# Substitutions in a minibinder against a DUF4377 domain-containing protein

Target, a DUF4377 domain-containing protein from Cytophagia: MAKRAFLLLFFLLGSLSCSDNDIDIVEVEATVEDVRDVPGFEDCAWLLLFNGQQYKPSYLPPSYQEDGLQVRAKVELLTESASCNSSLELLRIEQIALAN

Starting minibinder: SVEVTVEPPAKNVYARVKVRIREGDADLVYRIELWKLDKNNIAVHLSAVLNYRGRERTVVFVANAKKDASEGEIMRKIGKLLAYLKAWVEKAMQ

Nothing here was measured; all structures and effects on binding were computed predictions.

## p.Arg53Glu/p.Arg55Asp

Binder Arg53, in a loop, lay near the like charge of target Lys3, while binder Arg55, in strand 5, had no lasting target contact. The variant's predicted interaction kept roughly the strength of the starting design, which remained the current lead. Neither acidic residue settled against the target, suggesting that the repulsion had cost little.

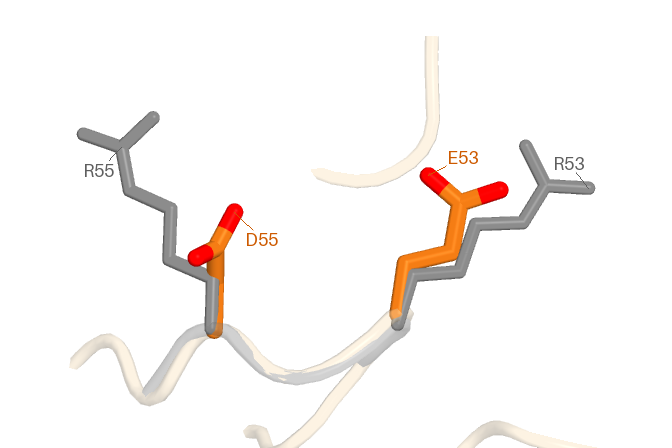
Close-up of p.Arg53Glu/p.Arg55Asp with the old binder laid onto the new pose, old side chains gray and new ones orange; target residues, blue in close-ups, are too distant to appear. The close-ups each come from a single predicted structure, whose polar contacts are dashed; some don't hold up in repeat predictions, and the text doesn't count them.

## p.Leu50Tyr

Binder Leu50, in strand 4, only grazed target Phe6. For the p.Leu50Tyr variant, the predicted strength of binding shrank, and the candidate was dropped. The complex could not be placed reliably, so the contacts offered no explanation.

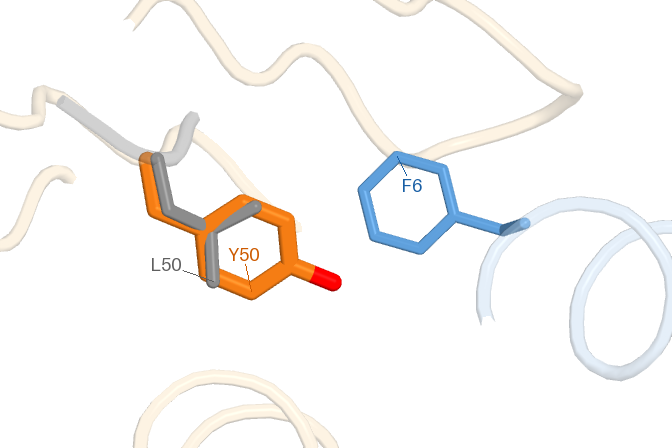
Close-up of p.Leu50Tyr with target Phe6.

## p.Ala26Ser/p.Val59Ala

Binder Ala26, in strand 3, rested against target Phe6, and binder Val59, in strand 5, against target Gln95 and Ala97. Together, the substitutions were predicted to destabilize the complex, and neither was kept. The binding geometry was uncertain. Both changes reduced hydrophobic character at a contact, a plausible cost, but their effects could not be separated.

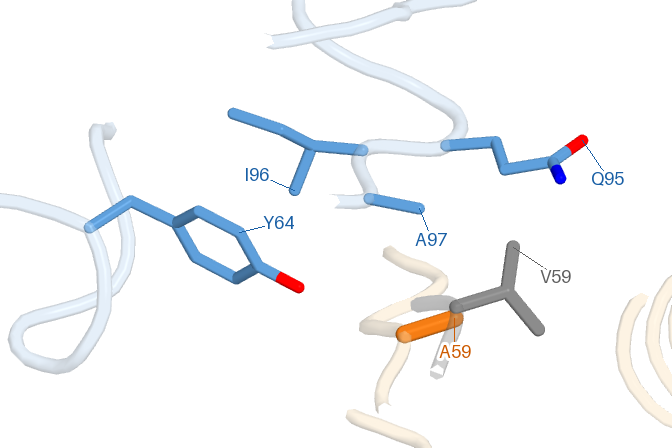
Close-up of p.Val59Ala with target Tyr64, Gln95, Ile96 and Ala97.

## p.Val62Tyr

Binder Val62, in strand 5, touched target Tyr59 and shared a backbone hydrogen bond with target Glu94. The variant's computed affinity was lower than that of the current lead, which stayed in place. No dependable arrangement of the chains emerged. The aromatic ring may have been too bulky for a site where the two backbones paired.

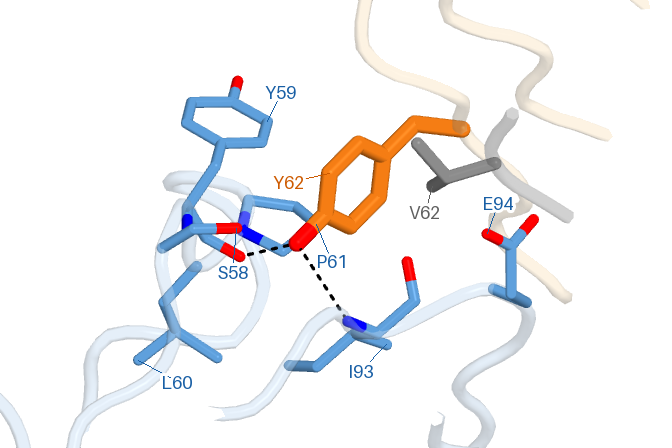
Close-up of p.Val62Tyr with target Ser58, Tyr59, Leu60, Pro61, Ile93 and Glu94.

## p.Asn64Tyr

Binder Asn64, farther along strand 5, made only glancing contact with target Ser58 and Arg92. With p.Asn64Tyr, predicted binding went up sharply, and this candidate became the current lead. The tyrosine lay against target Arg92 and Ile93 and hydrogen-bonded to the Ile93 backbone. Its longer reach and broad ring probably engaged a surface that asparagine had left mostly unused.

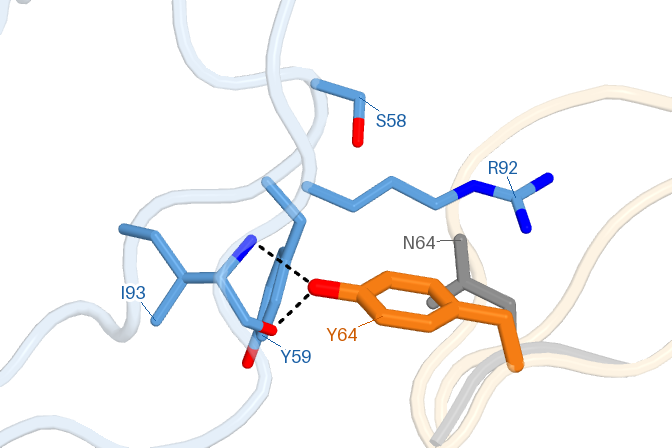
Close-up of p.Asn64Tyr, the old binder laid onto the new pose, with target Ser58, Tyr59, Arg92 and Ile93.

## p.Ala43Leu

Binder Ala43, in strand 4, sat against target Tyr59. The variant's modelled interaction lost a great deal of strength against the current lead, and alanine was retained. Leucine still touched target Tyr59, but the binder shifted, bringing its Tyr30 onto target Phe10 and its Trp35 onto target Tyr59. The larger side chain probably forced a poorer fit despite the added contacts.

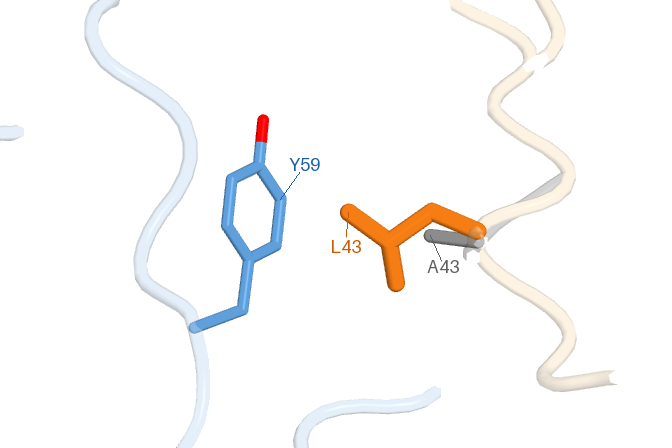
Close-up of p.Ala43Leu, the old binder laid onto the new pose, with target Tyr59.

## p.Val62Trp

Tryptophan replaced binder Val62, which leaned on target Tyr59 and paired with the backbone of target Glu94. For this variant, the expected strength of binding shrank greatly, so the current lead stood. The binder's position on the target became unclear. As with tyrosine here, a large ring may have kept the strands from pairing.

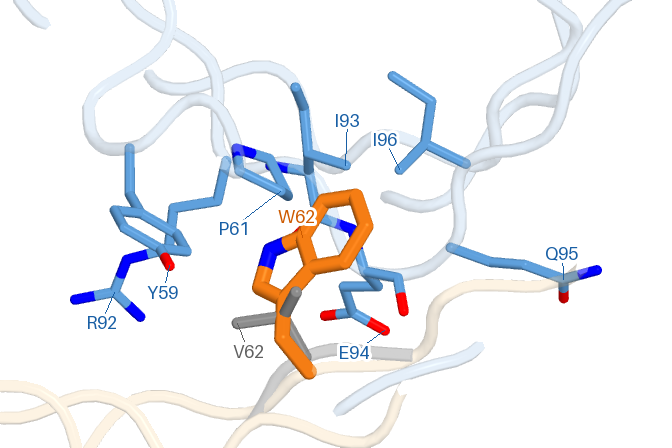
Close-up of p.Val62Trp, laid onto the earlier design's pose, with target Tyr59, Pro61 and Arg92 through Ile96.

## p.Leu37Ile/p.Tyr84Lys

Binder Leu37, in strand 3, contacted target Tyr59, whereas binder Tyr84, in the helix, had no consistent partner on the target. The pair of substitutions stabilized the modelled complex, and both entered the current lead.

Binder Ile37 still met target Tyr59, and binder Lys84 formed a salt bridge with target Glu94. Target Tyr59 also gained contact with binder Trp35, and its packing with binder His45 gave way to a hydrogen bond. Binder Val59 lost touch with target Ala97. The charge pairing, the adjusted fit around target Tyr59, or both may have helped; neither substitution was tried alone.

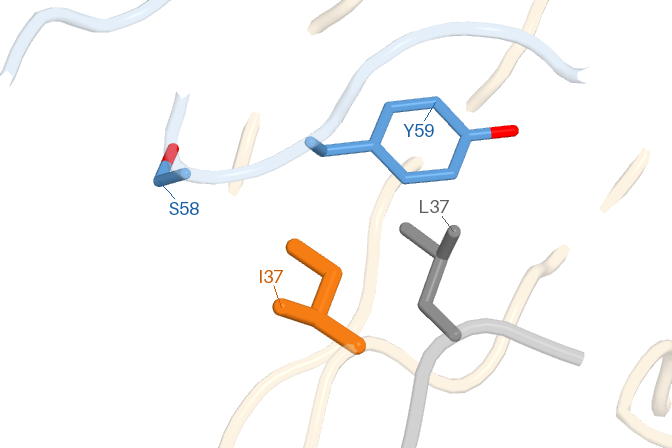
Close-up of p.Leu37Ile with target Ser58 and Tyr59.

## p.Ala43Ser

Serine added a hydroxyl to binder Ala43, whose methyl group faced target Tyr59. The variant's predicted affinity was lower than that of the current lead, and it was set aside. Serine kept the contact, but binder Trp35 left target Tyr59, and binder His45 went back from hydrogen bonding to packing against it. Taken with the leucine result, this suggested a site suited to a side chain both small and nonpolar.

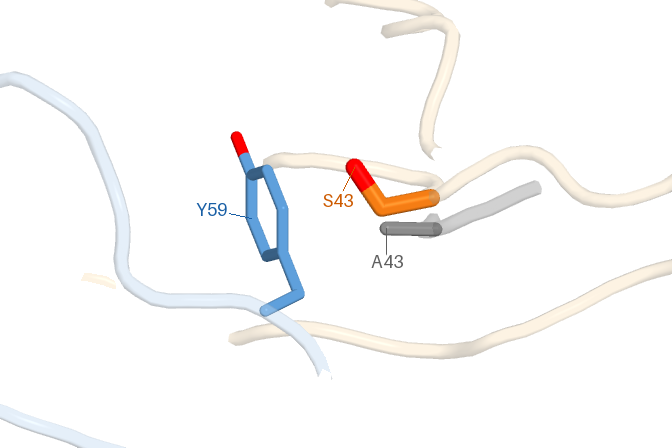
Close-up of p.Ala43Ser with target Tyr59.

## p.Val60Ile

Binder Val60, in strand 5, nestled against target Pro61, Tyr64 and Ile96, with a backbone hydrogen bond to the last. With p.Val60Ile, predicted binding more or less stayed put, and valine was retained. Isoleucine preserved these interactions except the packing against target Ile96, and binder His45 lost its hydrogen bond to target Tyr59. The extra carbon appeared to be tolerated without benefit.

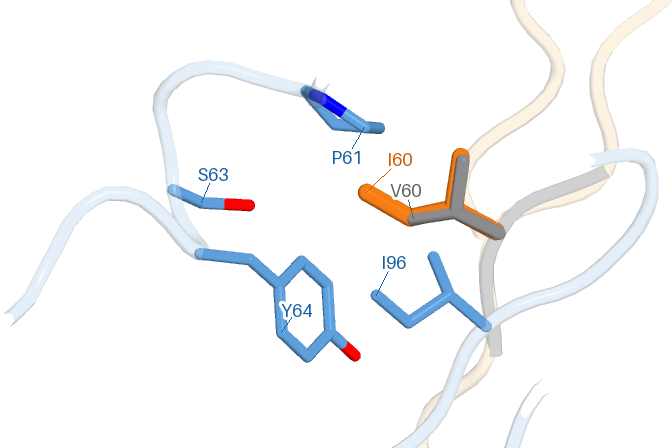
Close-up of p.Val60Ile with target Pro61, Ser63, Tyr64 and Ile96.

## p.His45Gln

Binder His45, in strand 4, hydrogen-bonded to target Tyr59 and touched target Pro61. The variant's predicted interaction gained strength over the current lead, which it replaced. Glutamine kept the hydrogen bond and gave up the proline contact. Its flexible amide may have met the tyrosine more comfortably than a rigid ring could, although the contacts alone did not explain the gain.

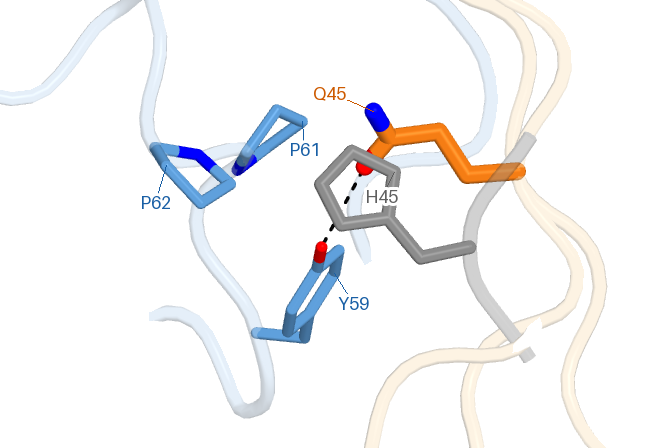
Close-up of p.His45Gln with target Tyr59, Pro61 and Pro62.

## p.Val60Ile alongside binder Gln45

Isoleucine was tried again at binder Val60, which still touched target Pro61, Tyr64 and Ile96. The computed strength of binding persisted at about the same level, and the current lead was unchanged. This time isoleucine kept all of valine's contacts, including the backbone hydrogen bond, and binder Leu28 met target Phe6. Valine apparently filled the site well enough.

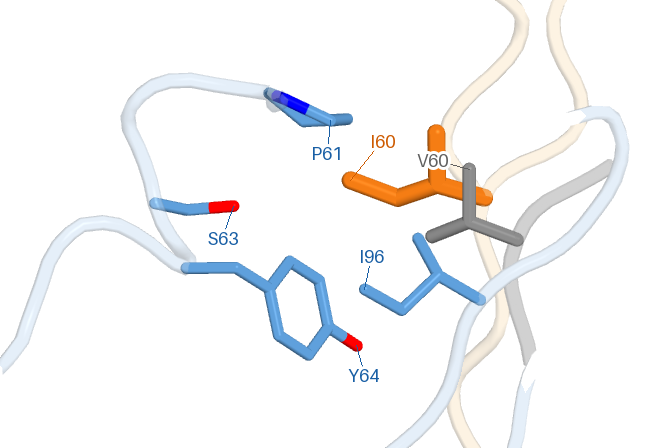
Close-up of p.Val60Ile with target Pro61, Ser63, Tyr64 and Ile96.

## p.Val4Asp/p.Gln45Val

Binder Val4, in strand 1, made no sustained target contact, while binder Gln45 hydrogen-bonded to target Tyr59. The substitutions destabilized the predicted complex and were not carried forward. Binder Asp4 found no stable partner on the target, and binder Val45 merely rested against target Tyr59. The binder moved, and its Trp35 formed a hydrogen bond to that tyrosine. Losing the amide was a plausible cause, but aspartate, generally a poor strand former, could also have contributed.

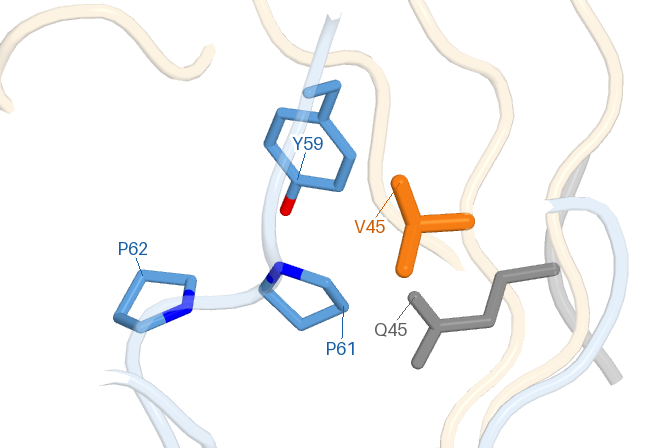
Close-up of p.Gln45Val with target Tyr59, Pro61 and Pro62.

## p.Val59Arg/p.Tyr64Arg

In strand 5, binder Val59 touched target Gln95, and binder Tyr64 lay on target Arg92 and Ile93, hydrogen-bonding to the latter's backbone. The variant's expected affinity was far lower than that of the current lead, and it was discarded. No trustworthy binding geometry was obtained. Exchanging the ring for a positive charge beside target Arg92 may have hurt, as may the long, charged side chain at binder position 59.

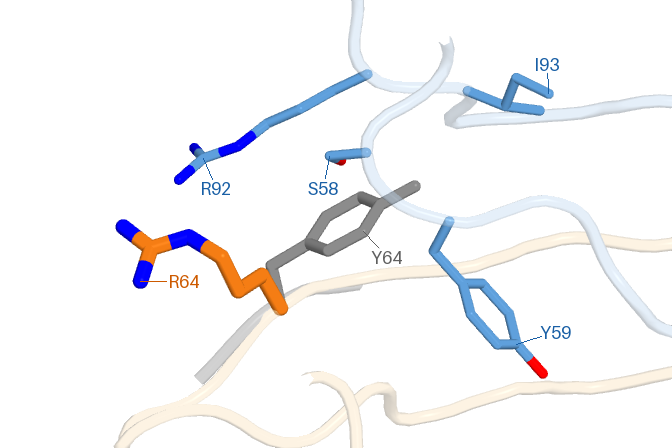
Close-up of p.Tyr64Arg, laid onto the earlier design's pose, with target Ser58, Tyr59, Arg92 and Ile93.

## p.Ile32Leu

Binder Ile32, in strand 3, had no persistent contact with the target. With p.Ile32Leu, modelled binding stayed about where it was, and isoleucine was kept. Although the binder shifted, leucine likewise formed no lasting contact, which probably explained why this conservative exchange mattered little.

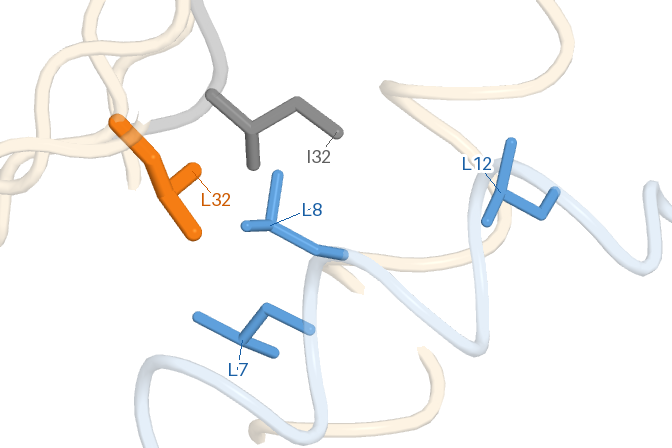
Close-up of p.Ile32Leu with target Leu7, Leu8 and Leu12.

## p.Val62Met

Methionine replaced binder Val62, which still contacted target Tyr59 and the backbone of target Glu94. The substitution was predicted to destabilize the complex and was not adopted. Methionine kept both interactions and also reached target Pro61 and Ile93, but the binder shifted and its Val60 lost contact with target Pro61. As with the aromatic replacements, excess size was the likely problem.

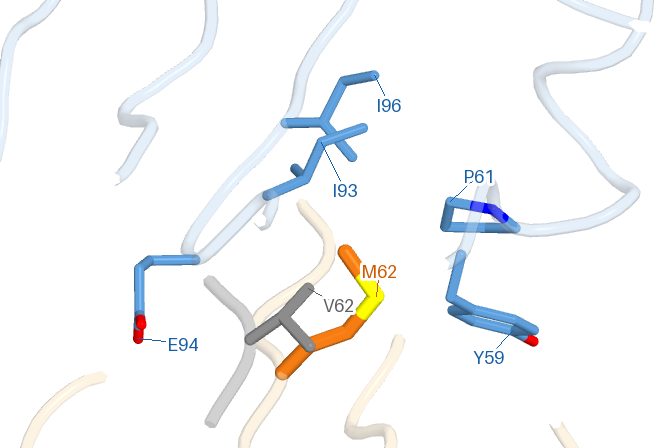
Close-up of p.Val62Met with target Tyr59, Pro61, Ile93, Glu94 and Ile96.

## The p.Leu37Ile/p.His45Gln/p.Asn64Tyr/p.Tyr84Lys design

The best design overall carried these four substitutions. It was predicted to bind far better than the start, with a confidently modelled interface.

Its sequence: SVEVTVEPPAKNVYARVKVRIREGDADLVYRIELWKIDKNNIAVQLSAVLNYRGRERTVVFVAYAKKDASEGEIMRKIGKLLAKLKAWVEKAMQ

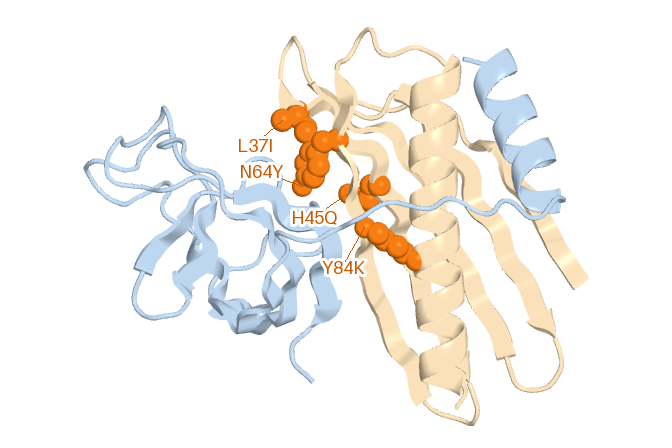
The whole final complex, target pale blue and binder pale orange, with side chains that differ from the start as orange spheres.

The predictions favored a binder whose strand 5 paired with the target, through backbone hydrogen bonds from binder Val60 to target Ile96 and from binder Val62 to target Glu94. Binder Val59 and Phe61 lay against target Gln95. Binder position 60 accepted valine or isoleucine, while position 62 did best with compact valine. The clearest single gain came from tyrosine at binder position 64, reaching target Arg92 and Ile93.

Around target Tyr59, the favored binder offered hydrophobic Trp35 and Ile37, a small nonpolar Ala43 and a hydrogen-bonding Gln45. From the helix, binder Lys80 touched target Cys18, and binder Lys84 formed salt bridges with target Asp22 and Glu94, although p.Tyr84Lys was only assessed together with p.Leu37Ile.

On the binder, the predictions argued against larger side chains at position 62, bulk or polarity at 43, and tyrosine at 50. Replacing Val59, Gln45 or Tyr64 also fared worse, though only in paired substitutions. Extra contacts did not pay when a larger side chain moved the binder out of its existing fit.